The target is the flagellar FliJ protein from Clostridiaceae.

Target sequence: MMKGFKFKYESILNLAKKKEDALKTELGKAYDILNEEKNKLNALVMKDNEYLKIIKNKTSSGCKLITLINIEDYRKDLNMNIAFQNNIIYMKKKEIESIKNQLIEISKEKRIMEKLKEKKLEEFNMMLKKIEERNIDQLITYKNSLLHR

Starting minibinder sequence: MSSRRRELLEEYRELVEEAEEALDEWLEKAAERIDEDDDDDDDDIERAIERLLKRILESIREQAEDELEDGDEESLEEAIEFLKEFLEALRSFR

In silico complex, binder last:
């Protein structure tokens, strides 16, 4: 800002920018975690599908009952883990929506303040121009008074 | 929970309460200025600042203590530092 323009609320704009940056960083971390949790879910689902194929093959070709019971017991644990993983993903998606909403609201209000600051800067620059014009007019008047003595 | 982390959480809670009180006081003074000021442009700026400050404080409050308790000490220290800057800004602007 040239020639002493000061916006009274500049440090509040700086705080809003810092909070925006913190929310953007938090949002990026939350998306990274969401992707990792989705990958864990996919791995669990793929394992369950593998066991389904094994059960179909062994049922068709014959196998010991205890073998099928053991596989099905493991699939029960796997299904519990899949349900748990879905809850983690759901909670992370809710966190992401909250962060997005906070960011939208702060960015909106910050932008309004930036536009008001721009308006004040324009008014300040017009005031400087009027002062310069008045100084030139005073110089001309002084010179004219010297000439008409 | 470590002794250091417990001290930081206590400091955080105290700062949030202090920030709420400081904002309430700031808003009361702003309402008095609006009644005295004839310039409509200054009223628009003041109201925009009120909304922005309320949104920032609301964002701080939406950060649950459980999330801070699960985070590391560095994250908690950053939150405390932001709160201190928030308070400084409120106290330095009239």

All structures and binding outcomes here are computed predictions, and none has been checked by experiment.

## Candidate 1: S59N

Q: How should S59N rank against the baseline, the best design so far?

A: Far below it in predicted binding. S59, on the binder's second helix, packs against target Q102 and hydrogen-bonds to it. Asparagine keeps that bond and adds one to target K19, but its packing shifts to K19, and binder E62 stops packing on Q102. The larger side chain may disturb a close fit. S59 stays.

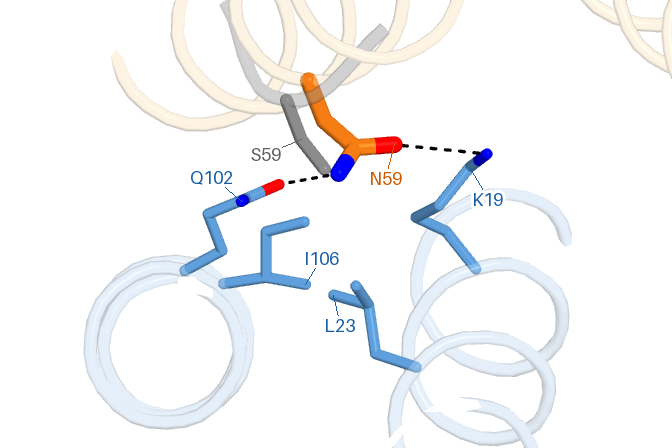
S59N beside target K19, L23, Q102 and I106, with the old side chain gray, the new one orange and target residues blue. Each close-up shows one of several predicted models, with close polar atoms joined by dashes; the text follows the consensus of the predictions, so the two can differ.

## Candidate 2: D41R and I56F

Q: Up, down or flat: where do D41R and I56F together send binding?

A: Sharply down, the prediction says. Both lie on the second helix. D41 forms a salt bridge with target K119, whereas arginine puts like charges together. I56 rests on target A16; phenylalanine also reaches L15 and K19, but binder L52 loses A16. Repulsion, crowding or both could be responsible. Neither replacement is kept.

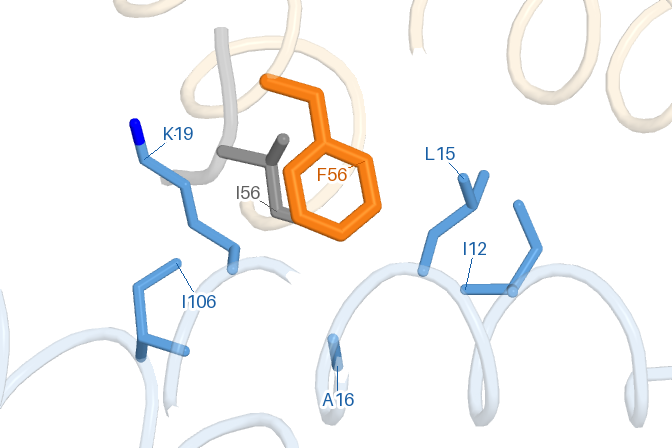
I56F with target I12, L15, A16, K19 and I106.

## Candidate 3: R55K and E85M

Q: How does a candidate with R55K and E85M bind compared with the baseline?

A: Much more weakly, as modelled. R55, on the second helix, forms a salt bridge with target E105, and E85, on the third, forms one with target K18. Lysine retains the positive charge, while methionine cannot form a salt bridge. No reliable bound structure emerges to separate their effects, and both are dropped.

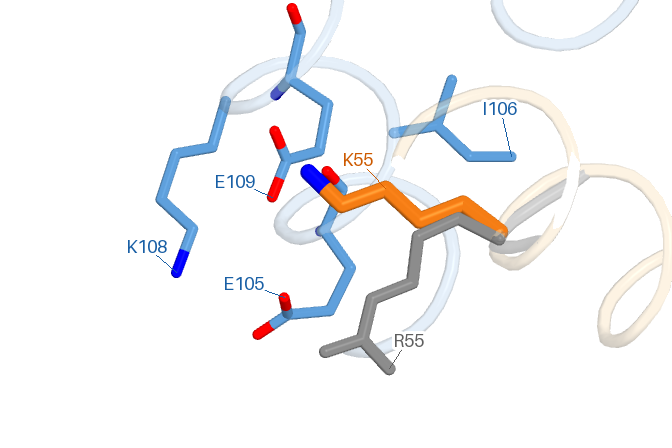
R55K laid onto the earlier design's pose, near target E105, I106, K108 and E109.

## Candidate 4: I45V and R55L

Q: If the baseline acquires I45V and R55L, which way does binding move?

A: Most likely far downward. I45, on the second helix, nestles against target Y9, L116 and K120. Valine shortens it, and leucine at binder position 55 removes the charge that pairs with target E105. The binder's placement becomes uncertain, so neither replacement can be singled out. The baseline stands.

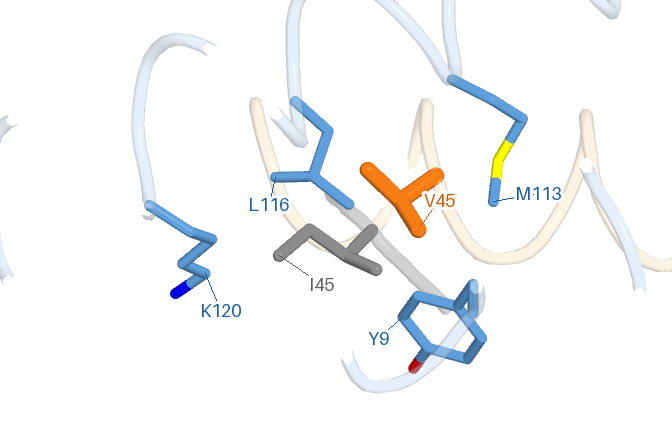
I45V with target Y9, M113, L116 and K120.

## Candidate 5: I49V

Q: What is the binding outcome of I49V?

A: A large predicted reduction. I49 extends from the second helix into a hydrophobic patch of target Y9, I12 and M113. Valine is just one carbon smaller, yet the candidate has no dependable docked arrangement, and the contacts do not explain why. It is set aside.

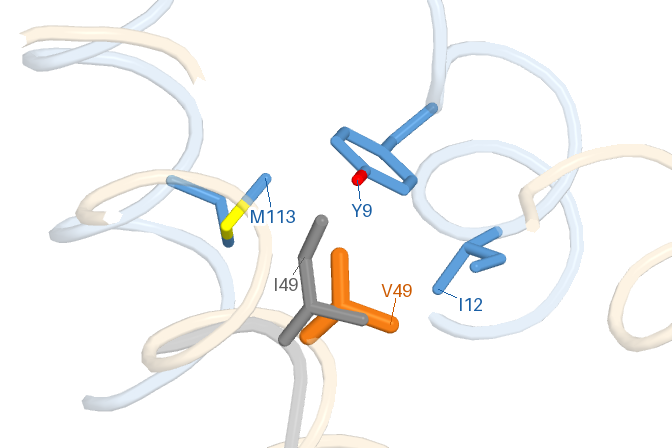
I49V overlaid on the earlier design's pose, with target Y9, I12 and M113.

## Candidate 6: A89W

Q: Is A89W worth synthesizing for tighter binding?

A: No, it is predicted to bind far worse. A89, on the third helix, only grazes target S11, I12 and L15. With tryptophan, the binder cannot be placed with any certainty. Light contact need not mean spare room, and the large ring may simply not fit. A89 stays.

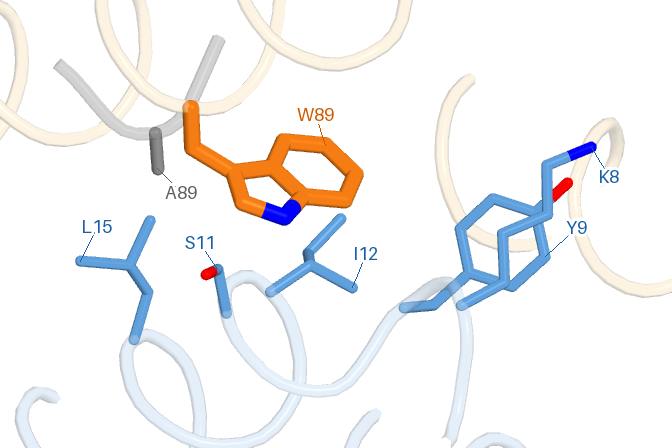
A89W with target K8, Y9, S11, I12 and L15.

## Candidate 7: F86L and F93H

Q: Where should a candidate with F86L and F93H rank against the baseline?

A: Far below it in predicted binding. These third-helix phenylalanines cover hydrophobic target residues, F86 lying on L15 and F93 on I12. Leucine is smaller and histidine more polar, so either might weaken that cover, but there is no trustworthy complex to inspect. Both phenylalanines remain.

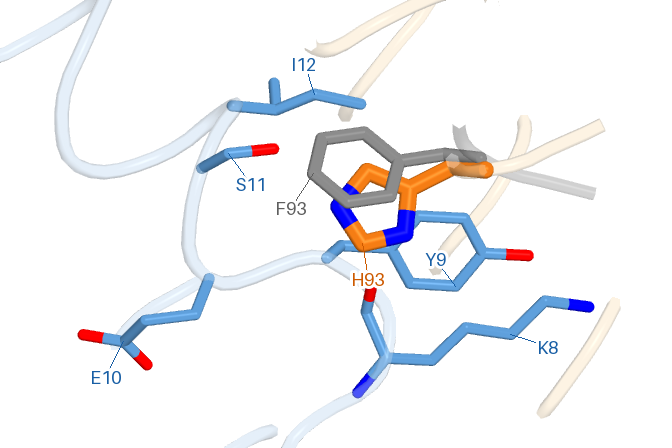
F93H laid onto the earlier design's pose, beside target K8, Y9, E10, S11 and I12.

## Candidate 8: A48G

Q: Does A48G move binding up, down or leave it flat?

A: Up, according to the prediction. A48, on the second helix, presses against target M113, while glycine only brushes M113 and E109. Elsewhere, binder W26 gains packing on target Y9, and binder I56 on target L15. Glycine usually costs helix stability, but removing the methyl group may let the surfaces settle together better. A48G joins the baseline.

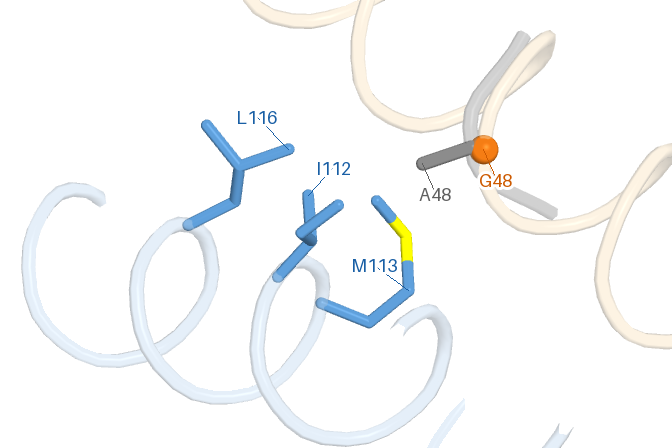
A48G with target I112, M113 and L116.

## Candidate 9: I49A and R55A

Q: How does binding with I49A and R55A compare with the baseline's?

A: It is predicted to be tighter. A49 still touches target Y9 but gives up I12 and M113. A55 trades the salt bridge with target E105 for packing on target I106. Nearby, binder D44 now lies against target L116, and binder E46 packs on target Y9 and forms a salt bridge with target K8.

Two short side chains may let the helix seat differently, though neither can be credited alone. The earlier losses involving these positions evidently do not make isoleucine or arginine indispensable. Both replacements carry forward alongside A48G.

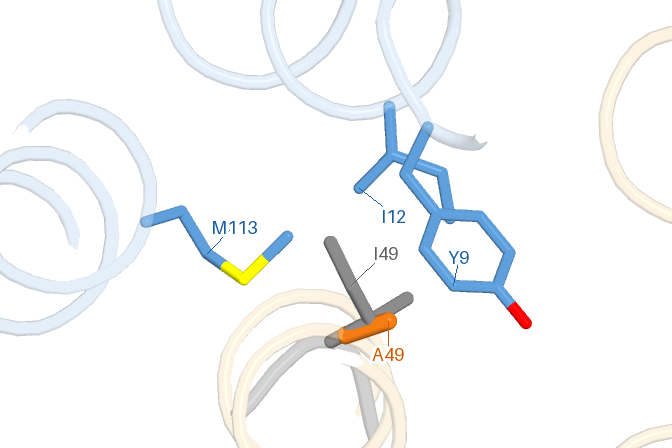
I49A with target Y9, I12 and M113.

## Candidate 10: R91A

Q: Suppose the baseline takes on R91A: which way does binding go?

A: Probably nowhere, as the prediction is about flat. This third-helix position makes no consistent target contact with either side chain, which plausibly explains the indifference. Elsewhere, binder Q63 exchanges a hydrogen bond to target K19 for packing on target L23, and binder A55 loses target I106. R91 stays.

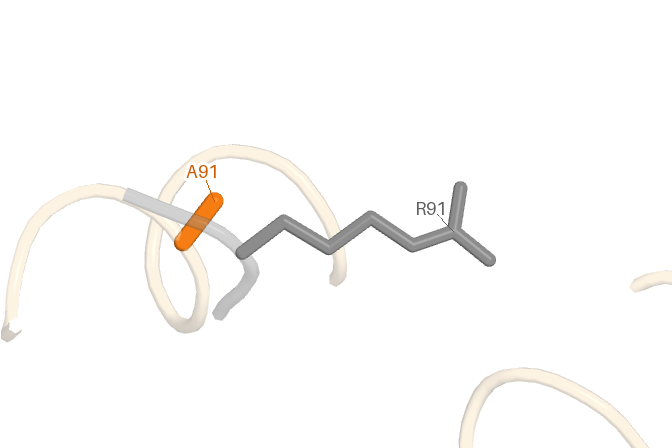
R91A, with no target residue near enough to draw.

## Candidate 11: D42E and G48A

Q: What do D42E and G48A together do to binding?

A: They bring a large predicted reduction. D42, on the second helix, forms a salt bridge with target K120, and glutamate offers the same charge with longer reach. G48A restores the methyl group facing target M113. No convincing bound structure results, and this pair alone cannot show which matters. Neither is adopted.

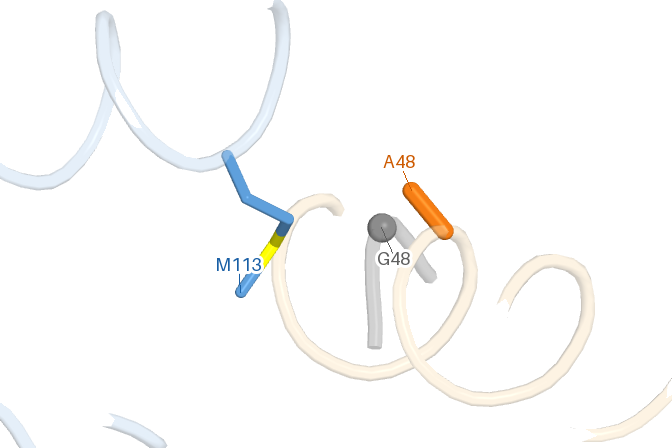
G48A superimposed on the earlier design's pose, next to target M113.

## Candidate 12: I45V

Q: Is I45V alone worth making if the goal is tighter binding?

A: Probably not, since predicted binding is about unchanged. Valine keeps isoleucine's packing on target F7, Y9, L116 and K120, and binder L52 picks up target M113. This casts suspicion on R55L in candidate 4, although the baseline has changed since then. I45 is retained.

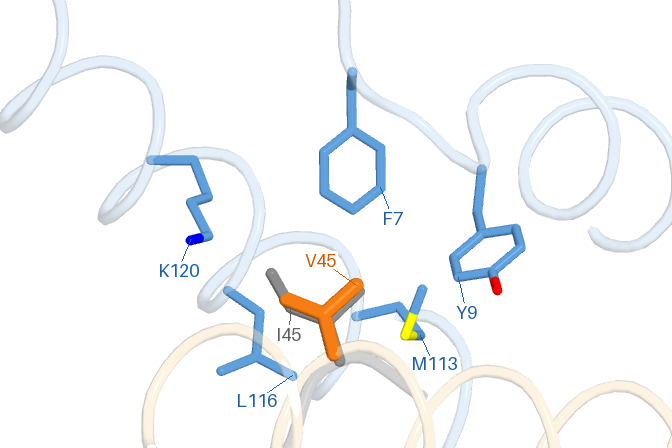
I45V with target F7, Y9, M113, L116 and K120.

## Candidate 13: G48A

Q: How should G48A by itself rank against the baseline?

A: Far below it in predicted binding. Glycine makes only glancing contact with target M113, and with alanine the binder no longer docks convincingly. This replacement is enough to account for candidate 11. Alanine did dock in the starting design, so the present arrangement may leave less room for it. G48 stays.

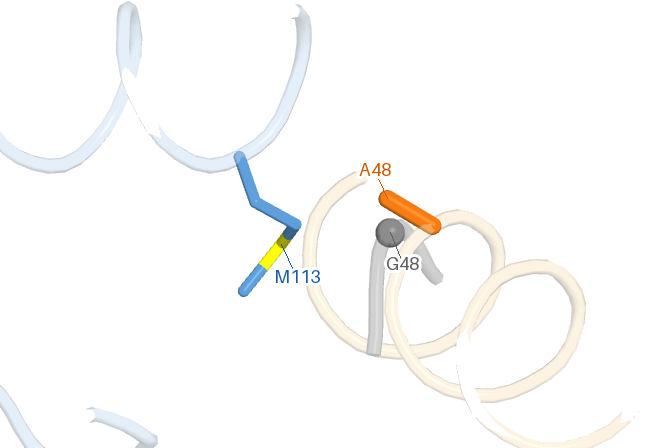
G48A laid onto the earlier design's pose, beside target M113.

## Candidate 14: I45V and S92D

Q: Up, down or flat: how do I45V and S92D affect binding?

A: About flat, as computed. V45 holds on to target F7, Y9 and L116, though this time it loses K120. Position 92, on the third helix, has no lasting target contact as serine or aspartate, so the added charge seems to matter little. Neither replacement is carried forward.

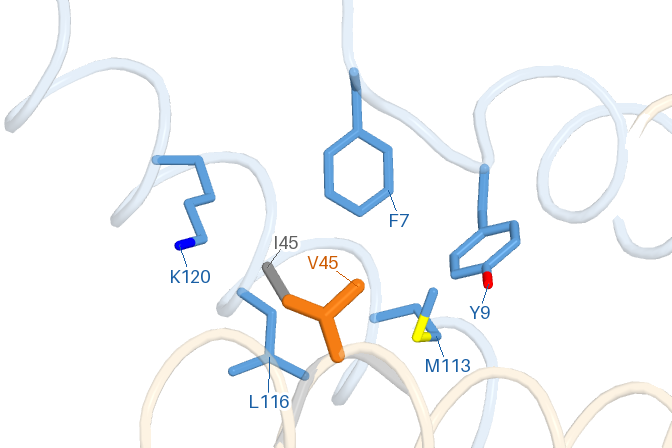
I45V among target F7, Y9, M113, L116 and K120.

## Candidate 15: D42E

Q: How does the candidate with only D42E bind relative to the baseline?

A: Much as the baseline does, in the model. Glutamate preserves the salt bridge to target K120, whose flexible side chain can presumably accommodate either length. This again points to G48A as the cause in candidate 11. D42 stays.

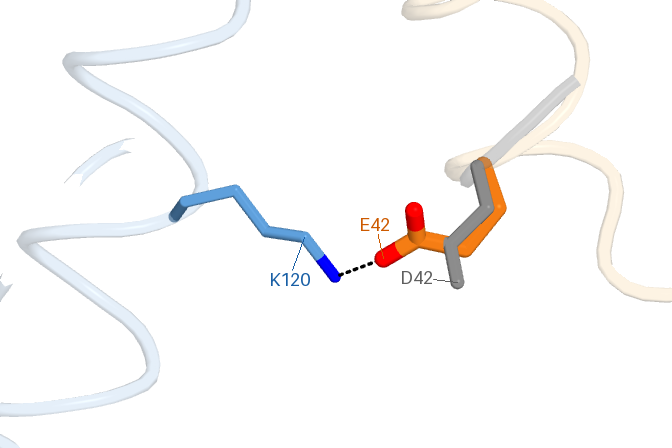
D42E with target K120.

## What the predictions favor

The best design overall is candidate 9, carrying A48G, I49A and R55A. It has a confidently modelled interface and is predicted to bind better than the start.

Final sequence: MSSRRRELLEEYRELVEEAEEALDEWLEKAAERIDEDDDDDDDDIERGAERLLKAILESIREQAEDELEDGDEESLEEAIEFLKEFLEALRSFR

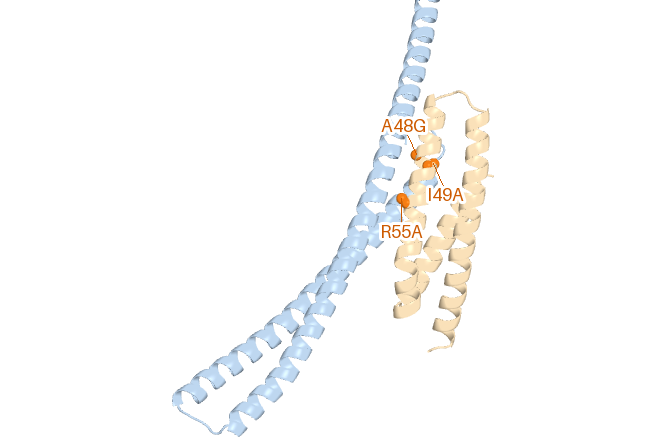
The whole final complex, with the target pale blue, the binder pale orange and side chains that differ from the start as orange spheres.

The predictions favor a second helix with small residues at key points: glycine at 48 opposite target M113 and, as a pair, alanines at 49 and 55 against target Y9 and I106. Hydrophobic side chains carry the surrounding interface. Binder position 45 takes isoleucine or valine against target F7, Y9 and L116, while binder L52, L53, I56, F82 and F93 together cover target I12, L15 and A16.

Polar contacts complete the modelled fit. Binder S59 and E62 hydrogen-bond to target Q102. Acidic binder residues 41, 42, 46 and 85 meet target K119, K120, K8 and K18 respectively, with either acid tolerated at 42, and binder R51 pairs with target E109. Binder positions 91 and 92 make no regular contact and tolerate the replacements tried.

The predictions argue against alanine at binder position 48, asparagine at 59 and tryptophan at 89, each an increase in size. Valine at 49 also fares badly in the starting design, so smaller is not always better. D41R with I56F, R55K with E85M, I45V with R55L, and F86L with F93H are disfavored as pairs, with the individual causes unresolved.